Designing a nanobody against a PadR family transcriptional regulator

A tyrosine stood out in this binding site, on a helix where two different loops of the starting nanobody reached it. Other helical residues offered a partly hydrophobic surface, while the site's strands presented long, charged side chains. The target was a PadR family transcriptional regulator from Chloroflexota, and the sequence used may be one domain of it.

Target sequence: MDIVILGLLMVQDLTVYQLNQAFKSGMALIYSASYGSILSAIKKLLALNEITFIELVENGRNKKIYHITEAGRAHFYQWMHADIDGNKLETMALCKVFFLGLIESDDDKKNILENIISSIIRMEESLNQLSQYLSHLQLTNEEKKLHGYQFKTLDYGIRSHGLAREWAQQLLDEL

Starting nanobody: EVQLVESGGGVVQPGGSLRLSCVASRIDVKKRFMAWYRQTPGNQRDWLATINFLGFPDYADSVKGRFTVSRDNAKNTVYLQMNSLRPEDTALYYCRDDDWDYWGQGTLVTVSS

A model of the two together, with the target as the first chain:
Amino acid sequence: MDIVILGLLMVQDLTVYQLNQAFKSGMALIYSASYGSILSAIKKLLALNEITFIELVENGRNKKIYHITEAGRAHFYQWMHADIDGNKLETMALCKVFFLGLIESDDDKKNILENIISSIIRMEESLNQLSQYLSHLQLTNEEKKLHGYQFKTLDYGIRSHGLAREWAQQLLDEL
Amino acid sequence: EVQLVESGGGVVQPGGSLRLSCVASRIDVKKRFMAWYRQTPGNQRDWLATINFLGFPDYADSVKGRFTVSRDNAKNTVYLQMNSLRPEDTALYYCRDDDWDYWGQGTLVTVSS
């Protein structure tokens, strides 16, 4: 959440209303967000001095206009170059690609995409190892009822990471 | 003062097309959350479409697939391309800065044979 807000503020200064609407439309729909979670992320980013704001009065309305600071920009660039931790890998990979146009160097774009691909490959290997382990378990009929559909979600995870890897590889090849 | 001036309304036959324009002054449309609304007599204004600062559009179900919102930042103008027009699209069409609640005066669209 925090990092997506930083990425949006890399584009321009925004009100909370504009941030909320960015999560409702366009590529920002890749990362679903509630108004409450956006407010919580803003509070956190303010406390970290990664964003600041000014207050403007216009048409009888008083609103805060948020701005990314140097610390926020540094955090965003560090995140773009960092490996993706396993949790929410696909969402974070999509978010990085969504913001890849903010990276001017083609060499940096290449490195970022290579790190995304490496992160996906590590997750695929972990999921395949789990799948092999589970395929050798001896399950009772009751255990099969409970876990049968849970195992199907693992299959989905393997397939979706394979797709993400192929997609990211195509983006890398097109540089 | 902020002004939003709509134009491009007129009379068109069913199935026809129109392009509405909204020229803004004293604000930058690229920095605003711009929207289109319409109003028939005796009814409240209905939201139709928005365009966010990234240029991504959103649409009401009633116009999705027929209407397209876009903008030209150099001309400080927002557009509504209306295709496959129907008699029920007859209304006064308004441009709005949704975030700061500025409204234009509207442009009339009449769809009739």

Residues are numbered sequentially along each chain, not by an antibody scheme. All structures and outcomes here came from computer prediction, and none was measured in an experiment.

At the start, the binder's CDR2 laid F53, L54 and F56 against the helical surface, and its CDR3 residues D99 to Y102 met the strands. From CDR1, K31 and F33 touched a helix and R32 paired with target E58. Each step made one substitution in the best design so far, called the parent, and was judged against it.

Step 1. D99M, in CDR3, made predicted binding far weaker. The aspartate had hydrogen-bonded to target T15, rested against Y17 and Q18, and held K63 through a salt bridge and a backbone hydrogen bond. The methionine variant could not be placed reliably on the target. An uncharged, greasy side chain was probably a poor partner for these polar groups, and D99 stayed.

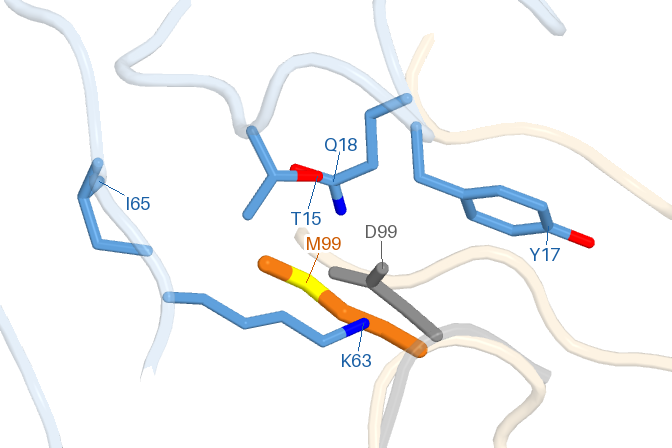
D99M overlaid on the parent's pose, with the old side chain in gray, the new one in orange, and target T15, Y17, Q18 and K63 in blue. Here and below, any dashes link polar atoms that lie close in one sampled model; only those that persist from model to model count as bonds in the text.

Step 2. With D58E, in CDR2, computed binding went down. The aspartate had only grazed target S25, and the variant gave no dependable binding geometry. Glutamate preserved the charge and added one methylene group, and so faint a contact did not explain why that mattered. The parent was kept.

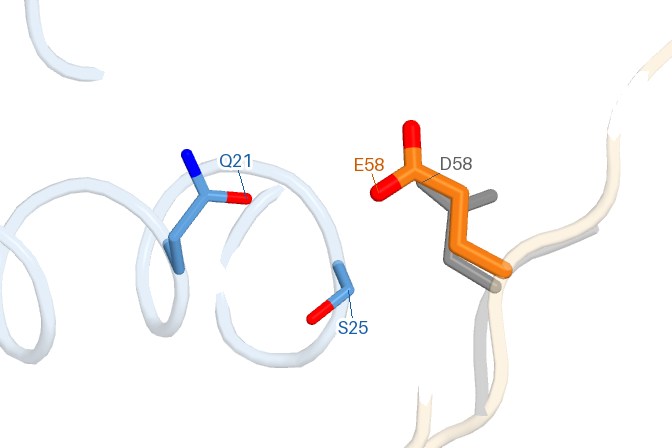
D58E beside target Q21 and S25.

Step 3. F56M, also in CDR2, was strongly disfavored by the calculation. The phenylalanine had lain against target G26 and F98, whereas the methionine variant had no well-defined position. Glycine leaves room for a flat ring to approach a helix backbone, and a nearby phenylalanine offers an aromatic partner. Flexible methionine, although hydrophobic, presumably could not reproduce that fit.

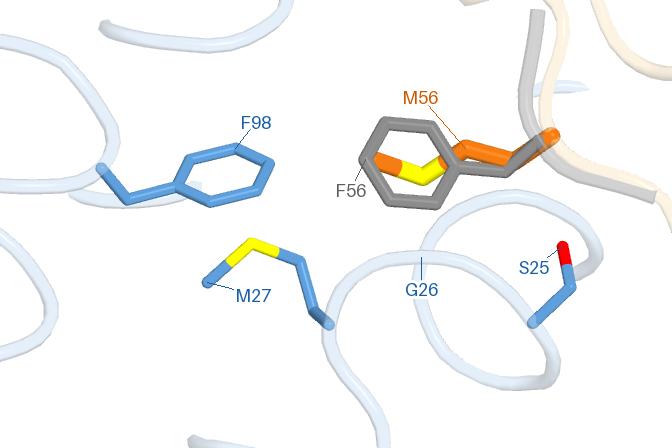
F56M with target S25, G26, M27 and F98.

Step 4. The CDR3 substitution D101M reduced predicted binding. In the parent, D101 made a backbone hydrogen bond to target N59 and lay along target R61, forming a salt bridge with it. The variant complex was too uncertain to read. Both charge and shape had changed, so this step alone could not say which was responsible.

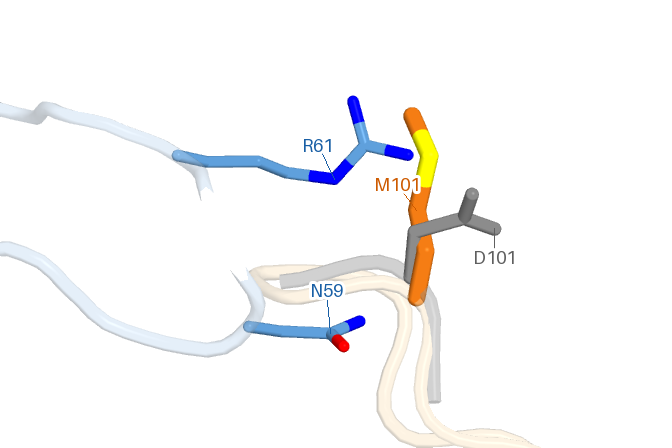
D101M next to target N59 and R61.

Step 5. F53Y, in CDR2, gave weaker predicted binding. The phenylalanine ring had nestled among target L8, V11, Q12, L14 and A22, a mostly aliphatic patch, and the tyrosine variant found no convincing placement. The added hydroxyl may have crowded the patch or been buried without a hydrogen-bond partner, which is costly for a group that must first give up water.

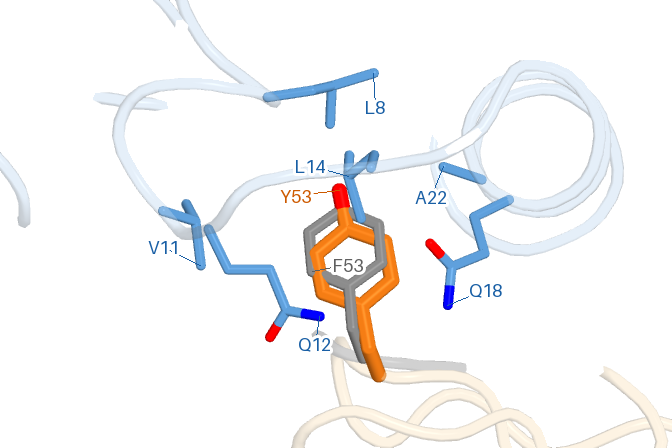
F53Y among target L8, V11, Q12, L14 and A22.

Step 6. F53L, at the same position, sent computed binding down sharply. No trustworthy arrangement replaced the ring's contacts around target V11 and L14. Leucine suits aliphatic neighbors in principle, but it is shorter than phenylalanine and branched rather than flat. The result suggested that the patch needed a particular size and shape as well as hydrophobicity.

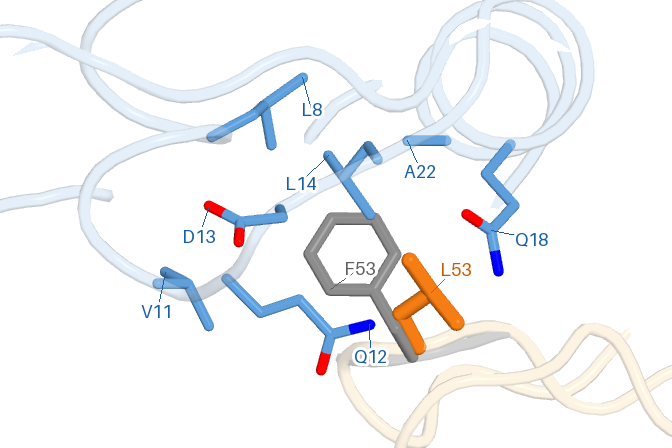
F53L overlaid on the parent's pose, with target L8, V11, Q12, L14 and A22.

Step 7. K31N, in CDR1, was inferior by the score. The lysine's contact had been a backbone hydrogen bond to target Q18, and the variant's position was uncertain. Asparagine has the same backbone groups, so that contact did not account for the loss. An effect on loop shape or overall charge was possible.

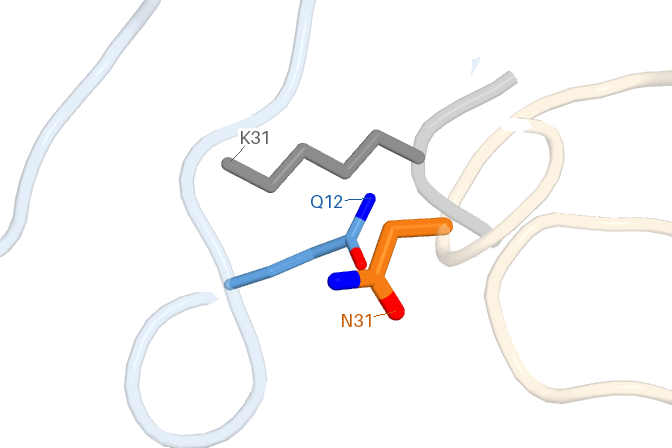
K31N overlaid on the parent's pose, near target Q12.

Step 8. Predicted binding was much weaker with F53M in CDR2. Where phenylalanine had covered the target's patch from L8 and V11 across to A22, methionine yielded no reliable complex. Like leucine, it fared worse than tyrosine had, which pointed to the aromatic ring as the valuable feature. The starting design remained the parent.

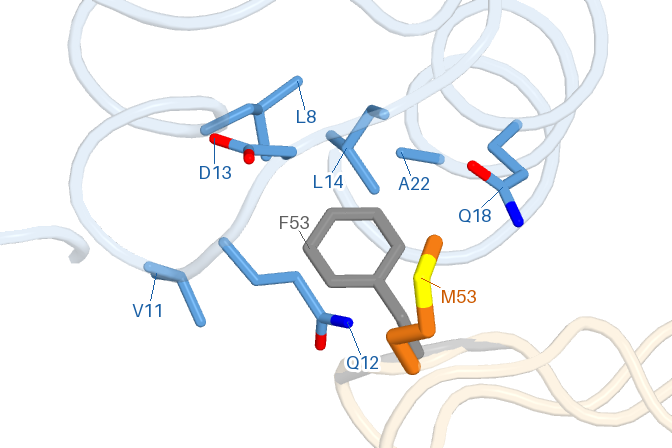
F53M surrounded by target L8, V11, Q12, L14 and A22.

Step 9. P57I, in CDR2, improved predicted binding and was carried forward. The proline had just brushed target S25, and the isoleucine made no lasting contact with the target. Elsewhere, binder F33 gained contact with target Q18, while binder K31 lost its backbone hydrogen bond to that residue. Binder F53 and L54 drew away from target A22 and F98, respectively. These shifts did not readily explain the gain. Proline restricts the backbone, so replacing it may have let the loop settle differently.

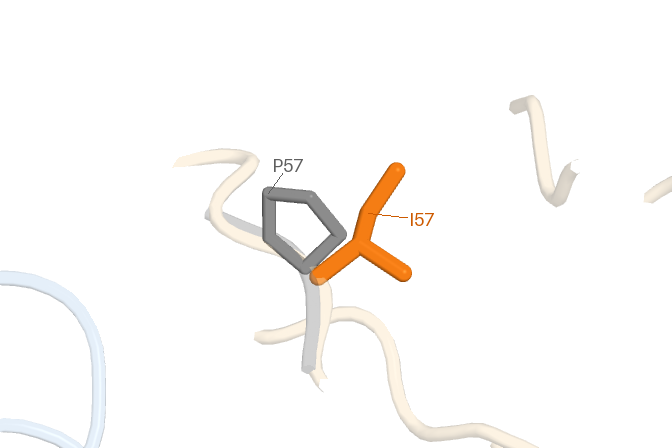
P57I, with no target residue close enough to be drawn.

Step 10. W100Y, in CDR3 of the new parent, greatly reduced predicted binding. The tryptophan had spread across target L56, E58, R61, K63 and I65, with a backbone hydrogen bond to N59. The tyrosine variant could not be positioned with confidence. Long charged side chains have hydrocarbon stems that can join leucine and isoleucine in cradling a broad ring, and tyrosine probably covered too little of that surface.

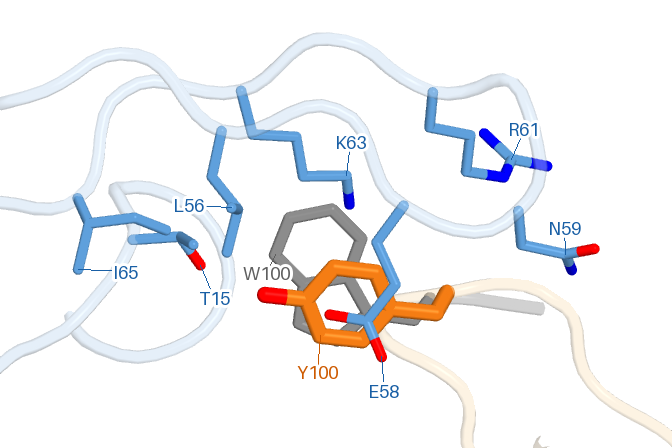
W100Y overlaid on the parent's pose, with target L56, E58, N59, R61, K63 and I65.

Step 11. W100F was heavily disfavored by the calculation as well. The tryptophan's broad contact with the target strands again gave way to an ill-defined complex. Because phenylalanine has no hydroxyl, that group could not be the shared cause of the two losses. The site more likely needed the larger double ring of tryptophan, which was retained.

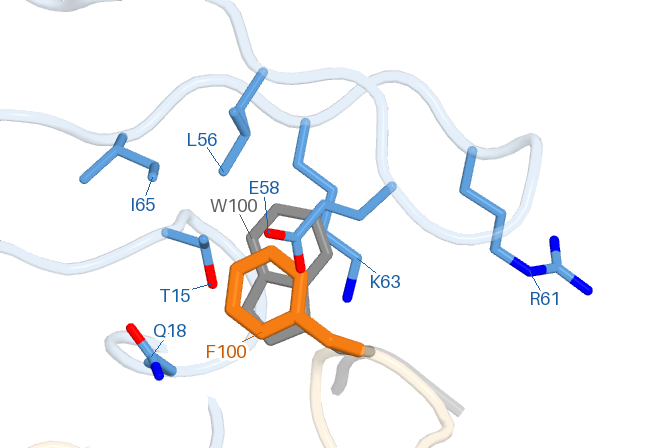
W100F against target L56, E58, R61, K63 and I65.

Step 12. With F56D, in CDR2, computed binding went far down. A small charged group replaced the ring that had covered target G26 and F98, and no credible placement emerged. Neither target residue offered a charge to compensate aspartate for shedding water. Together with F56M, this suggested a need for a flat, nonpolar side chain.

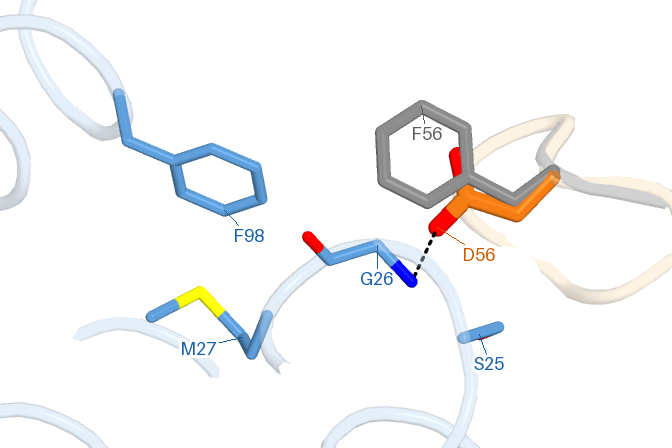
F56D facing target S25, G26, M27 and F98.

Step 13. D101N, in CDR3, left predicted binding essentially unchanged. Asparagine kept the backbone hydrogen bond to target N59 and still lay against target R61, losing only the salt bridge. The charge therefore seemed dispensable, and the earlier loss with methionine more likely reflected the removal of a short, polar side chain. With nothing gained, the parent kept D101.

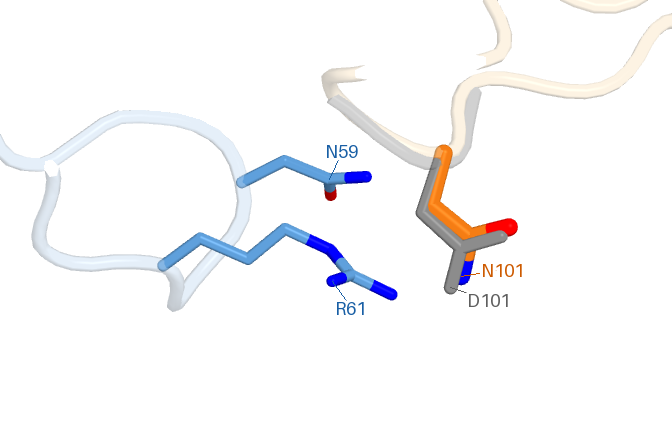
D101N alongside target N59 and R61.

Step 14. K31Q, in CDR1, weakened predicted binding. In this parent the lysine touched target Q12 and made a backbone hydrogen bond to it. Glutamine did both, and binder L54 even regained contact with target F98, so the contacts left the loss unexplained. Since asparagine and glutamine were both neutral and both disfavored, the lysine's positive charge may have contributed.

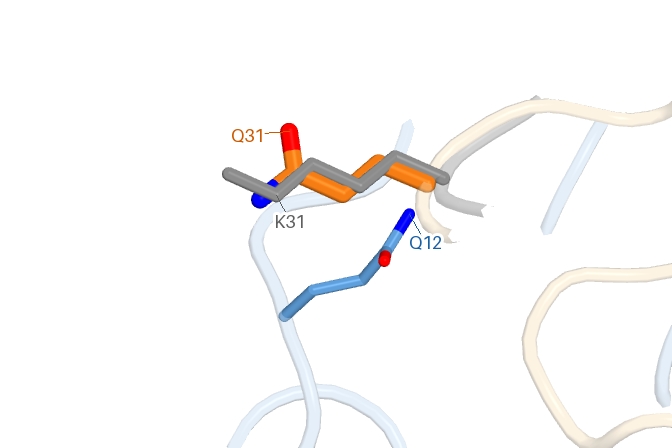
K31Q beside target Q12.

Step 15. D99N, in CDR3, was far inferior by the score. The parent's aspartate hydrogen-bonded to target T15 and Q18, pressed against Y17, Q18 and K63, and made both a salt bridge and a backbone hydrogen bond with K63. Asparagine has nearly the same shape, yet the variant had no dependable placement. As methionine had also fared badly, the carboxylate itself appeared to matter. The same exchange had been tolerated at binder position 101, so the presence of a salt bridge did not reveal how much a charge was worth.

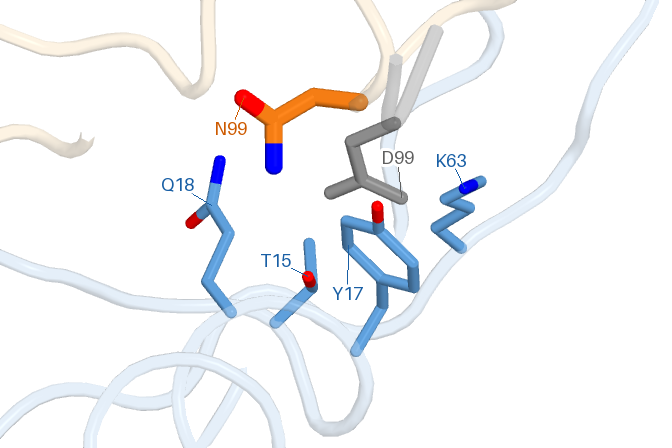
D99N overlaid on the parent's pose, with target T15, Y17, Q18 and K63.

Step 16. F53T, in CDR2, brought a large fall in computed binding. The ring had rested on target V11, Q12 and L14 in this parent, and the variant's contacts could not be established. Small, partly polar threonine presumably left the patch uncovered, in keeping with the large losses for the other nonaromatic replacements.

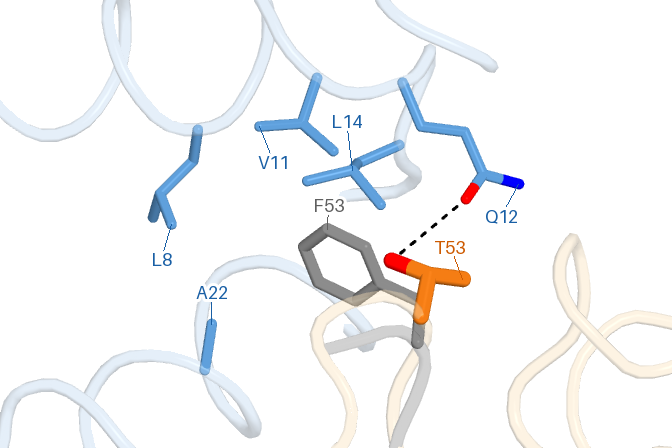
F53T with target L8, V11, Q12, L14 and A22.

Step 17. D28T, in CDR1, made predicted binding stronger and joined P57I in the parent. Neither aspartate nor threonine held a consistent contact with the target. However, binder L54 returned to target F98, and binder D58 settled against target S25. The benefit was probably indirect, through loop shape or the removal of a negative charge. The L54 contact alone was a weak explanation, because it had also returned with K31Q.

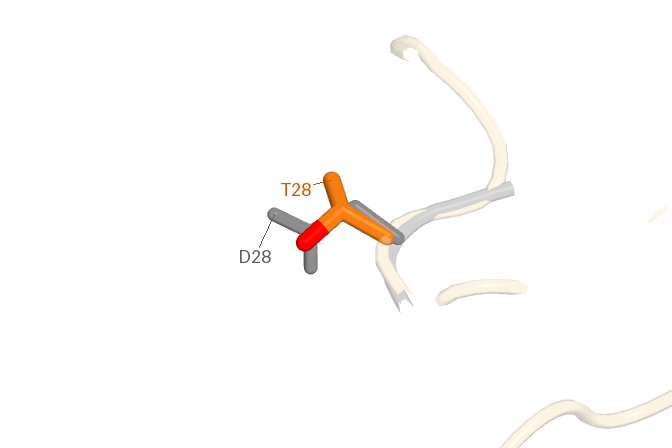
D28T, with no target residue near enough to appear.

Step 18. F33T, in CDR1, was favored by the calculation and was kept. The phenylalanine had leaned on target Q18 and Q21, whereas threonine sat against target Y17. Binder K31 regained its backbone hydrogen bond to target Q18, binder N52 formed a hydrogen bond to the backbone of target Q21, and binder F53 gained contact with target Q18. Binder D58 left target S25. The smaller side chain may have let its neighbors reach the very glutamines that the ring had covered.

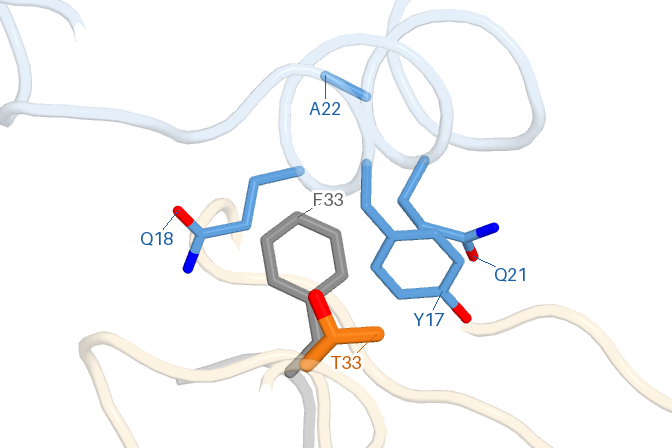
F33T near target Y17, Q18, Q21 and A22.

The best design overall combined D28T, F33T and P57I. Its predicted binding was far stronger than that of the starting nanobody, and its interface was modelled with confidence.

Final nanobody: EVQLVESGGGVVQPGGSLRLSCVASRITVKKRTMAWYRQTPGNQRDWLATINFLGFIDYADSVKGRFTVSRDNAKNTVYLQMNSLRPEDTALYYCRDDDWDYWGQGTLVTVSS

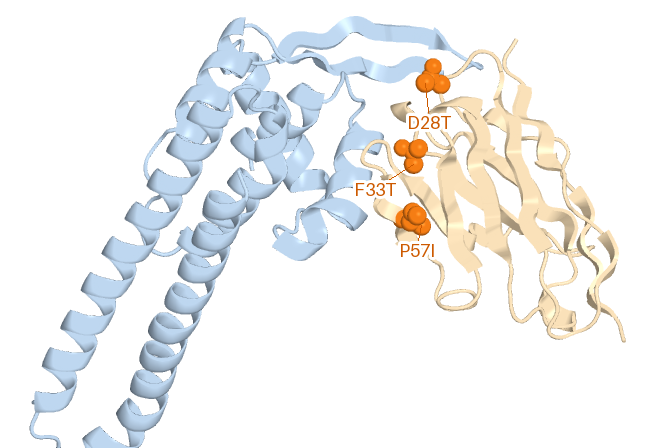
The whole final complex, with the target in pale blue, the binder in pale orange, and the side chains from D28T, F33T and P57I as orange spheres.

Against this target, the predictions favored aromatic anchors matched to their surfaces. These were binder F53 on the patch around target V11 and L14, binder F56 over target G26 and F98, and binder W100 across the target strands. Every replacement tried at these positions lowered computed binding, including the conservative ones. The calculation also favored aspartate at binder position 99, near target Q18 and K63, although its salt bridge was absent from the final model. Lysine was preferred at binder position 31 and aspartate over glutamate at 58, while 101 accepted either aspartate or asparagine.

The predicted gains lay outside the anchors, with a small threonine at binder position 33 against target Y17, and with threonine at 28 and isoleucine at 57, neither in steady contact with the target. The predictions argued against shrinking the anchor rings, putting polar groups on the hydrophobic helical patches, or neutralizing the binder's D99.